# Single substitutions in a nanobody designed against a YigZ family protein

The target was a YigZ family protein from a Flavobacteriales bacterium.

Target sequence: MLFSDKYKEIQSSHEARYIKRSSLFISLSFRVYSLENIKKHLFDVKKKYKKATHYCYAYILNADKSFFKYDDDGEPSSTAGKQILNQLYSYDLTNILVIVVRYYGGKKLGITGLIKSYKKATIEVLIKSEIVTKYIKENFQIEFTYSQINNIMNVVKKNDLEIIESNFDLNCKLIFAVVRSNSEKVCNEFITKLNIVPKYLN

Starting nanobody (numbered sequentially): QVQLVETGGGLVQPGGSLRLSCTASGFTFSDYPMTWYRQAPGKQRELVAVISEDGGFTNYTDSVRGRFTISRDNTKNMVYLQMNSLKPEDTAVYYCNVGINSSWGQGTQVTVSS

All structures and effects on binding described here were estimates from a prediction model, and none was measured.

## 1. Proline 33 to isoleucine

Substitution of binder proline 33 to isoleucine was predicted to be strongly unfavorable for binding. Pro33, in CDR1, had rested against target Phe67 and Phe68, whereas the mutant could not be placed reliably on the target. The branched side chain may have been too bulky for this strand surface. The starting design remained the current lead.

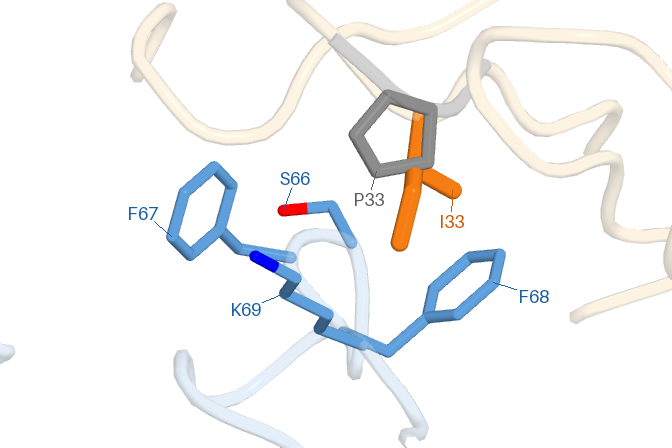
Proline 33 (gray) to isoleucine (orange), superimposed on the earlier pose, with target Ser66, Phe67, Phe68 and Lys69 (blue). Throughout, dashed lines are the polar contacts of just the one model drawn; the text counts only contacts that most of the models share.

## 2. Glycine 99 to leucine

The glycine 99 to leucine change in CDR3 seemed to hurt predicted binding severely. The Gly99 backbone had formed a hydrogen bond with target Asn62. No dependable complex emerged with leucine, possibly because an added side chain obstructed that close approach.

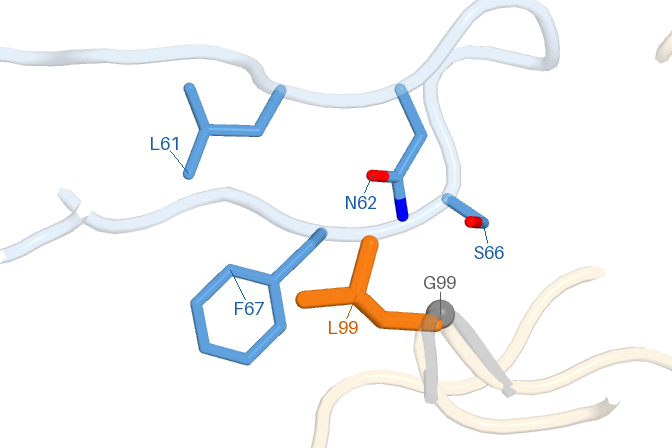
Glycine 99 to leucine, superimposed on the earlier pose, with target Leu61, Asn62, Ser66 and Phe67.

## 3. Proline 33 to leucine

In silico, binder proline 33 to leucine looked like a major downgrade. The proline's packing against target Phe67 and Phe68 gave way to an uncertain binding mode. As leucine fared like isoleucine, size seemed a likelier problem than the position of the branch.

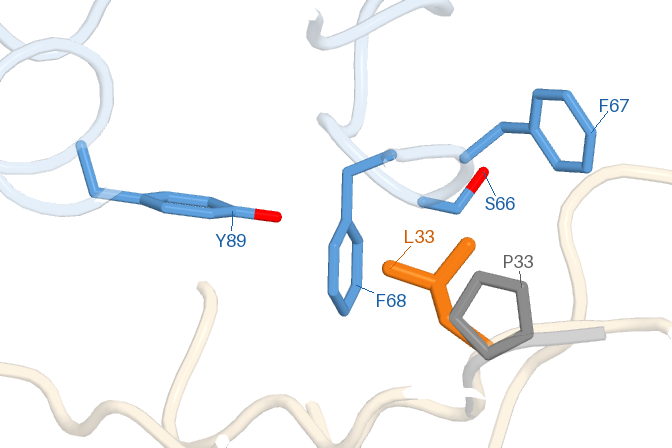
Proline 33 to leucine, superimposed on the earlier pose, with target Ser66, Phe67, Phe68 and Tyr89.

## 4. Proline 33 to serine

The computed effect of binder proline 33 to serine was favorable. Serine gave up packing on target Phe67 but still lay against Phe68 and added a hydrogen bond to its backbone. Elsewhere, binder Asp54 gained a hydrogen bond to target Tyr70, and binder Gly99 lost its bond to target Asn62. A small polar residue plausibly suited the exposed backbone of this strand. The mutant became the current lead.

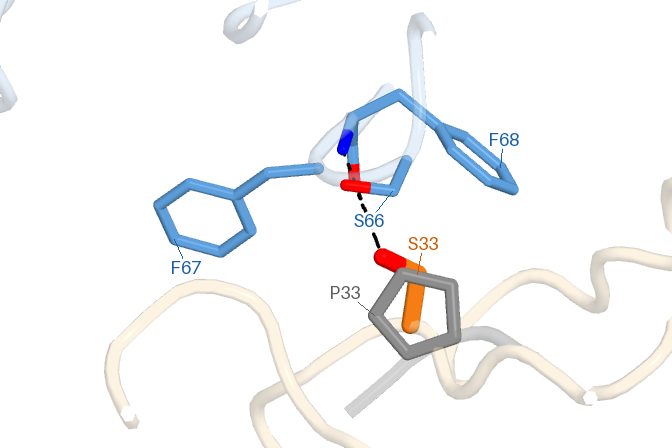
Proline 33 to serine, with target Ser66, Phe67 and Phe68.

## 5. Aspartate 54 to arginine

Changing aspartate 54 to arginine in CDR2 appeared to weaken modelled binding. Asp54 had been hydrogen-bonded to target Tyr70, while arginine found no lasting partner. The tyrosine hydroxyl probably favored a short, strong acceptor such as the carboxylate.

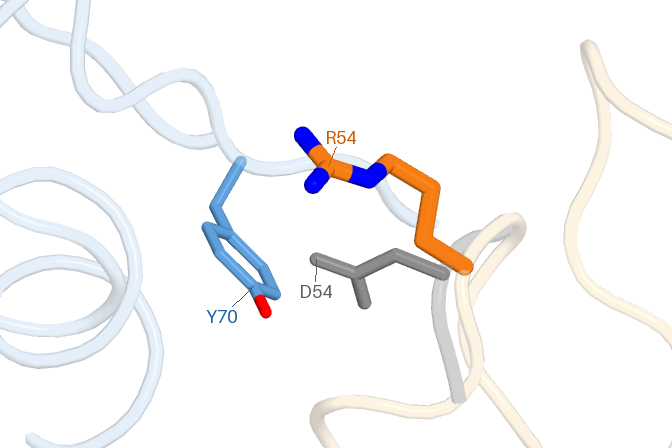
Aspartate 54 to arginine, with target Tyr70.

## 6. Glutamate 53 to histidine

Evaluated computationally, glutamate 53 to histidine in CDR2 looked like an upgrade. Glu53 had only grazed target Phe68, Lys69 and Tyr70, whereas histidine packed against Lys69. Binder Phe57 lost contact with target Asn86. The ring may have offered the lysine a better packing surface than the flexible glutamate, despite the latter's complementary charge. This mutant, carrying Ser33 and His53, became the current lead.

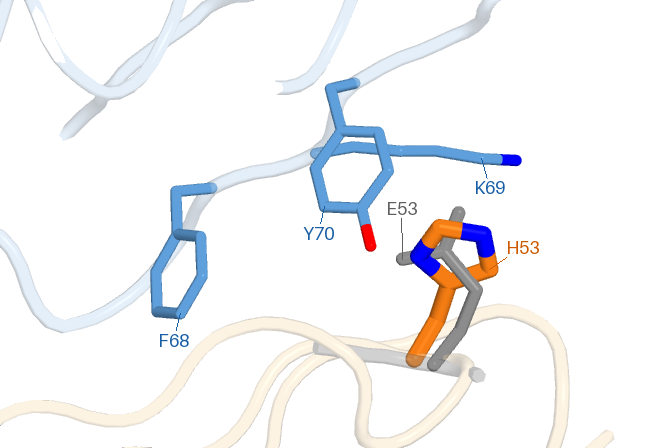
Glutamate 53 to histidine, with target Phe68, Lys69 and Tyr70.

## 7. Glycine 99 to leucine, with Ser33 and His53

In the current lead, glycine 99 to leucine was predicted to be unfavorable. Glycine had scarcely reached target Phe67, and leucine packed against target Leu35, Leu61 and Phe67. Binder Thr35, Gln44 and Ser52 also gained contacts. However, binder Tyr32 left target Phe67, and binder Ser33 and Thr35 lost their hydrogen bonds to the target Ser66 backbone. The added bulk apparently displaced CDR1, at a cost the new packing did not repay.

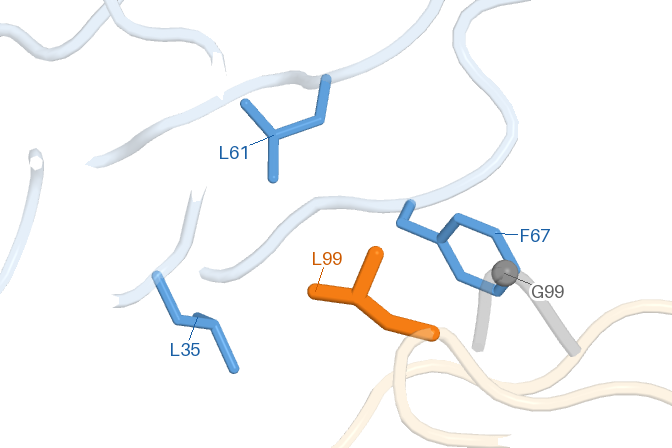
Glycine 99 to leucine, with target Leu35, Leu61 and Phe67.

## 8. Serine 33 to methionine

The binder's serine 33 to methionine change seemed to damage predicted binding greatly. In the current lead, Ser33 bonded to the backbone of target Ser66 and Phe68; with methionine, no trustworthy arrangement was found. The longer side chain lacked a hydroxyl and presumably crowded the strand.

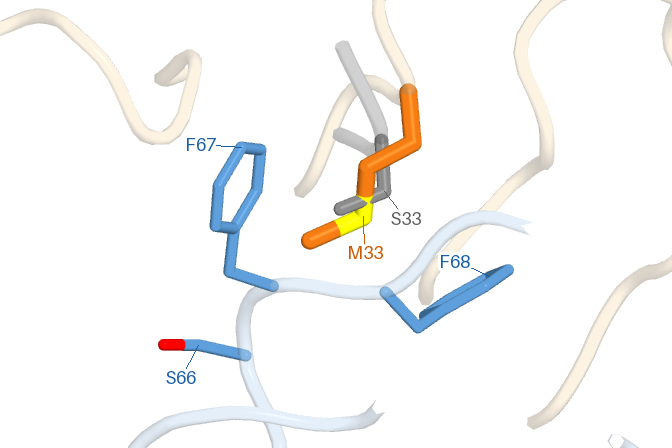
Serine 33 to methionine, with target Ser66, Phe67 and Phe68.

## 9. Serine 33 to aspartate

When modelled, binder serine 33 to aspartate was a steep downgrade. The complex became uncertain, leaving no clear replacement for serine's bonds to target Ser66 and Phe68. Polarity alone appeared insufficient, perhaps because the larger, charged carboxylate could not donate a hydrogen bond to a backbone carbonyl.

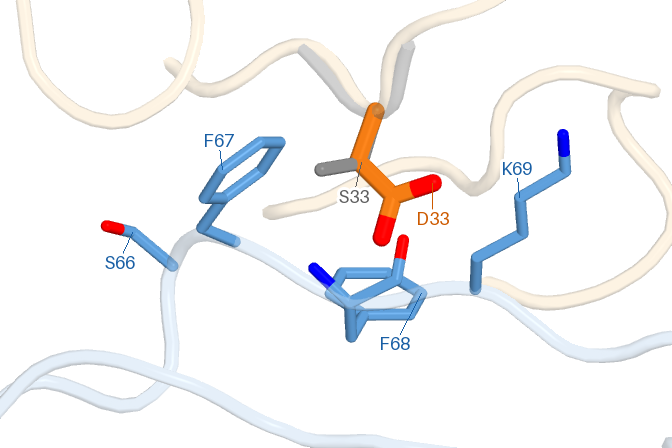
Serine 33 to aspartate, superimposed on the earlier pose, with target Ser66, Phe67, Phe68 and Lys69.

## 10. Isoleucine 100 to serine

The predicted effect of isoleucine 100 to serine in CDR3 was neutral. Packing against target Phe67 was exchanged for a hydrogen bond to target Asn62, and binder Gln44 lost its bond to target Glu138. The gain and losses seemed roughly to cancel, and Ile100 was retained.

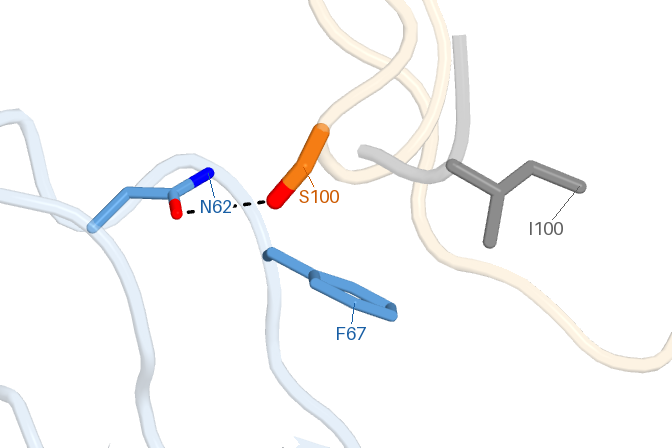
Isoleucine 100 to serine, with the earlier binder superimposed on the new pose beside target Asn62 and Phe67.

## 11. Tyrosine 32 to phenylalanine

Changing tyrosine 32 to phenylalanine in CDR1 seemed to do little to computed binding. Both rings lay against target Phe67, suggesting that the hydroxyl was dispensable. The current lead kept Tyr32.

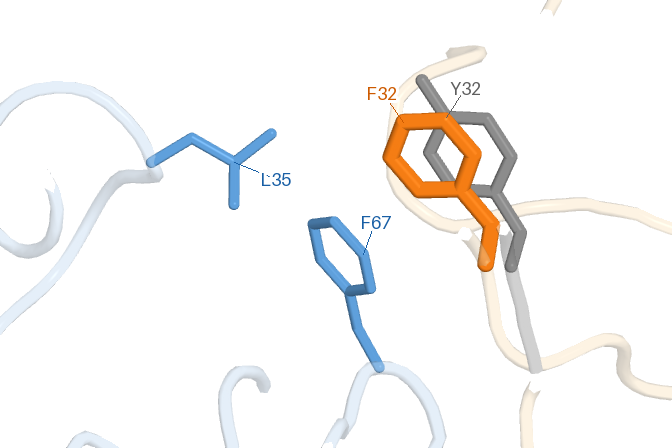
Tyrosine 32 to phenylalanine, with target Leu35 and Phe67.

## 12. Serine 52 to leucine

In silico, serine 52 to leucine in CDR2 looked like a large downgrade. Ser52 had sat against target Phe68, and the mutant had no well-defined placement. Although leucine often packs well on aromatic rings, there was probably too little room here.

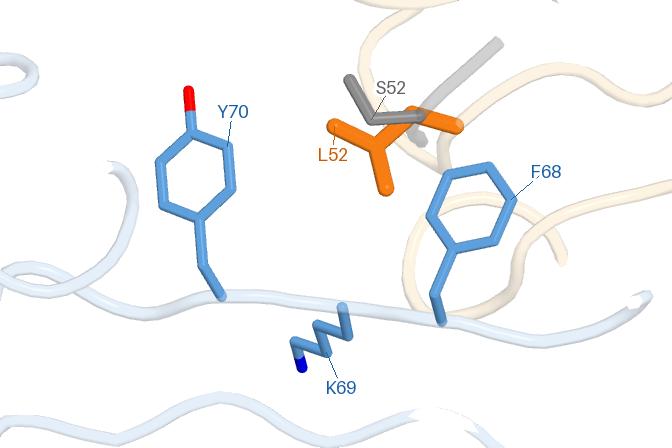
Serine 52 to leucine, with target Phe68, Lys69 and Tyr70.

## 13. Aspartate 54 to asparagine

Binder aspartate 54 to asparagine was computed to be unfavorable. Aspartate had both bonded to and packed against target Tyr70, which asparagine merely brushed. Since the two are similar in size, the result pointed to the carboxylate's strength as an acceptor, consistent with the arginine mutant.

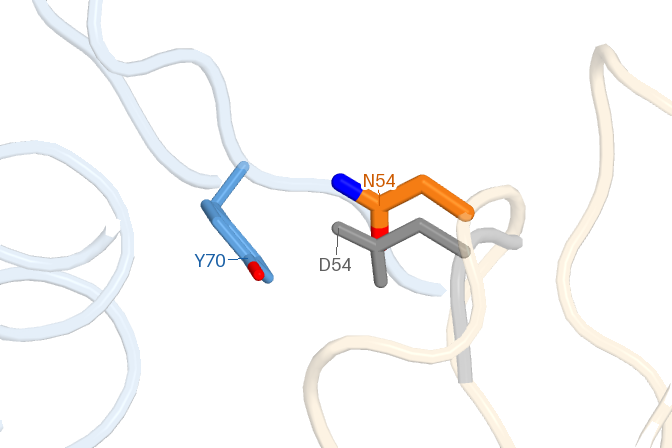
Aspartate 54 to asparagine, with target Tyr70.

## 14. Phenylalanine 57 to isoleucine

The phenylalanine 57 to isoleucine change in CDR2 appeared to hurt predicted binding. Phe57 had bridged Phe68 on the target strand and Leu85 and Tyr89 on the neighboring helix. Isoleucine kept Phe68 and Leu85 and added target Tyr70 and Lys82, but lost Tyr89. An aromatic ring reaching Tyr89 may have mattered more than hydrophobicity alone.

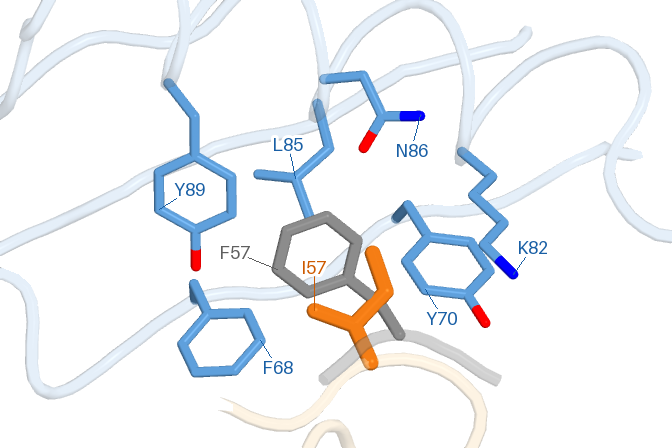
Phenylalanine 57 to isoleucine, with target Phe68, Tyr70, Lys82, Leu85 and Tyr89.

## 15. Glycine 56 to serine

Modelling showed glycine 56 to serine in CDR2 as a severe downgrade. The backbone hydrogen bond to target Lys82 persisted and serine added a bond to target Tyr70, so the contacts did not explain the result. The loop may have needed a backbone conformation most accessible to glycine.

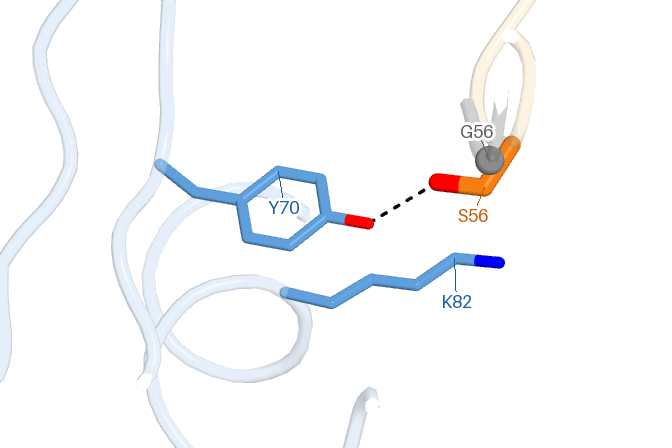
Glycine 56 to serine, with target Tyr70 and Lys82.

## 16. Phenylalanine 57 to arginine

The predicted effect of binder phenylalanine 57 to arginine was highly unfavorable. Phenylalanine had nestled among target Phe68, Leu85 and Tyr89, but the mutant yielded no credible complex. This largely nonpolar patch probably accommodated a charge poorly.

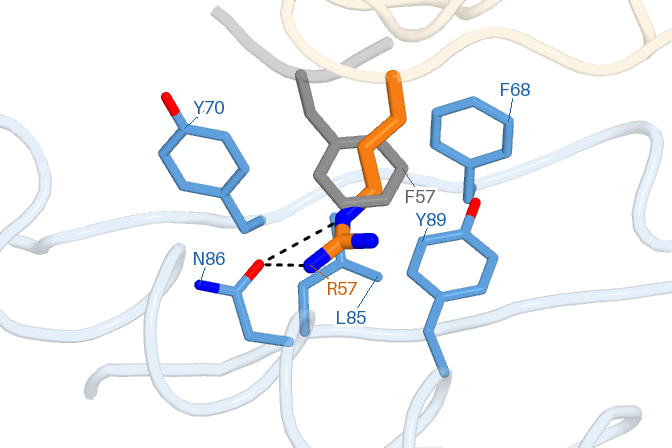
Phenylalanine 57 to arginine, with target Phe68, Tyr70, Leu85, Asn86 and Tyr89.

## 17. Phenylalanine 57 to tyrosine

Changing binder phenylalanine 57 to tyrosine seemed to leave modelled binding about the same. Tyrosine preserved the packing against target Phe68, Leu85 and Tyr89, supporting a preference for an aromatic ring. The substitution was not carried forward.

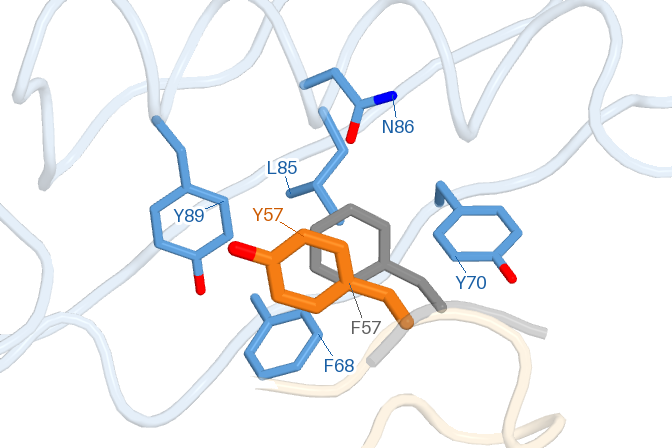
Phenylalanine 57 to tyrosine, with target Phe68, Tyr70, Leu85, Asn86 and Tyr89.

## 18. Glycine 99 to glutamine

Checked computationally, binder glycine 99 to glutamine looked like a downgrade. Where glycine had only skimmed target Phe67, glutamine packed against target Leu35 and Phe67 and bonded to target Tyr59. Binder Ser52 also engaged target Tyr70. As in mutant 7, however, binder Tyr32 lost target Phe67, and binder Ser33 and Thr35 lost their bonds to the target Ser66 backbone. Polar and nonpolar bulk alike seemed to unseat CDR1.

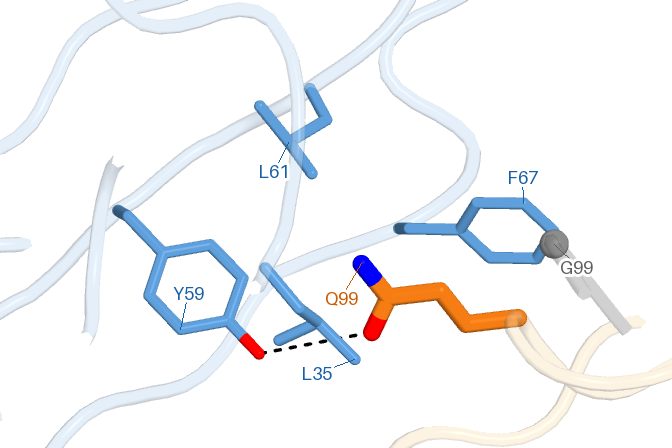
Glycine 99 to glutamine, with target Leu35, Tyr59, Leu61 and Phe67.

## Final design and target preferences

The best design was mutant 6, which combined proline 33 to serine with glutamate 53 to histidine. It was predicted to bind far better than the starting nanobody, and its interface was modelled with confidence.

Final sequence: QVQLVETGGGLVQPGGSLRLSCTASGFTFSDYSMTWYRQAPGKQRELVAVISHDGGFTNYTDSVRGRFTISRDNTKNMVYLQMNSLKPEDTAVYYCNVGINSSWGQGTQVTVSS

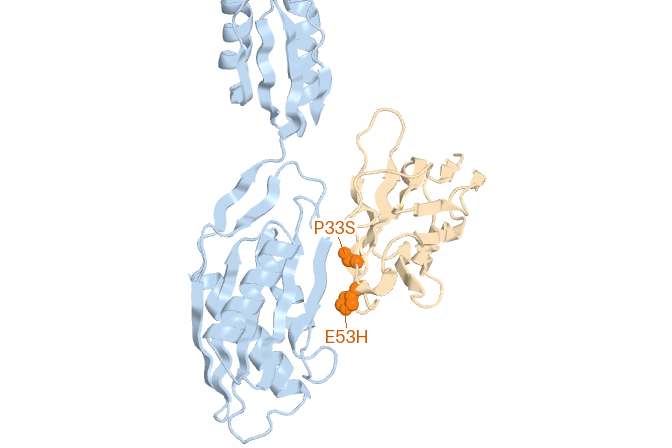
The final complex, with the target in pale blue, the binder in pale orange and the substituted Ser33 and His53 side chains as orange spheres.

The predictions favored a binder fitted closely along target Ser66 to Tyr70. In CDR1, this meant small hydroxyl residues, Ser33 and Thr35, bonding to the target backbone, with either tyrosine or phenylalanine at position 32 against target Phe67. In CDR2, they favored a small Ser52 on target Phe68, His53 on Lys69, the Asp54 carboxylate at Tyr70, Gly56 beside Lys82, and an aromatic residue 57 spanning target Phe68, Leu85 and Tyr89. Binder position 100 accepted isoleucine or serine. Framework contacts with target Phe3, Asp64, Ser66 and Glu138 completed the interface but were not probed by substitution.

The predictions disfavored larger residues at binder positions 33 and 52, loss of the carboxylate at 54 or the ring at 57, and replacement of glycine at 56 or 99. New contacts brought no predicted benefit when they came at the expense of CDR1's hydrogen bonds to the target backbone.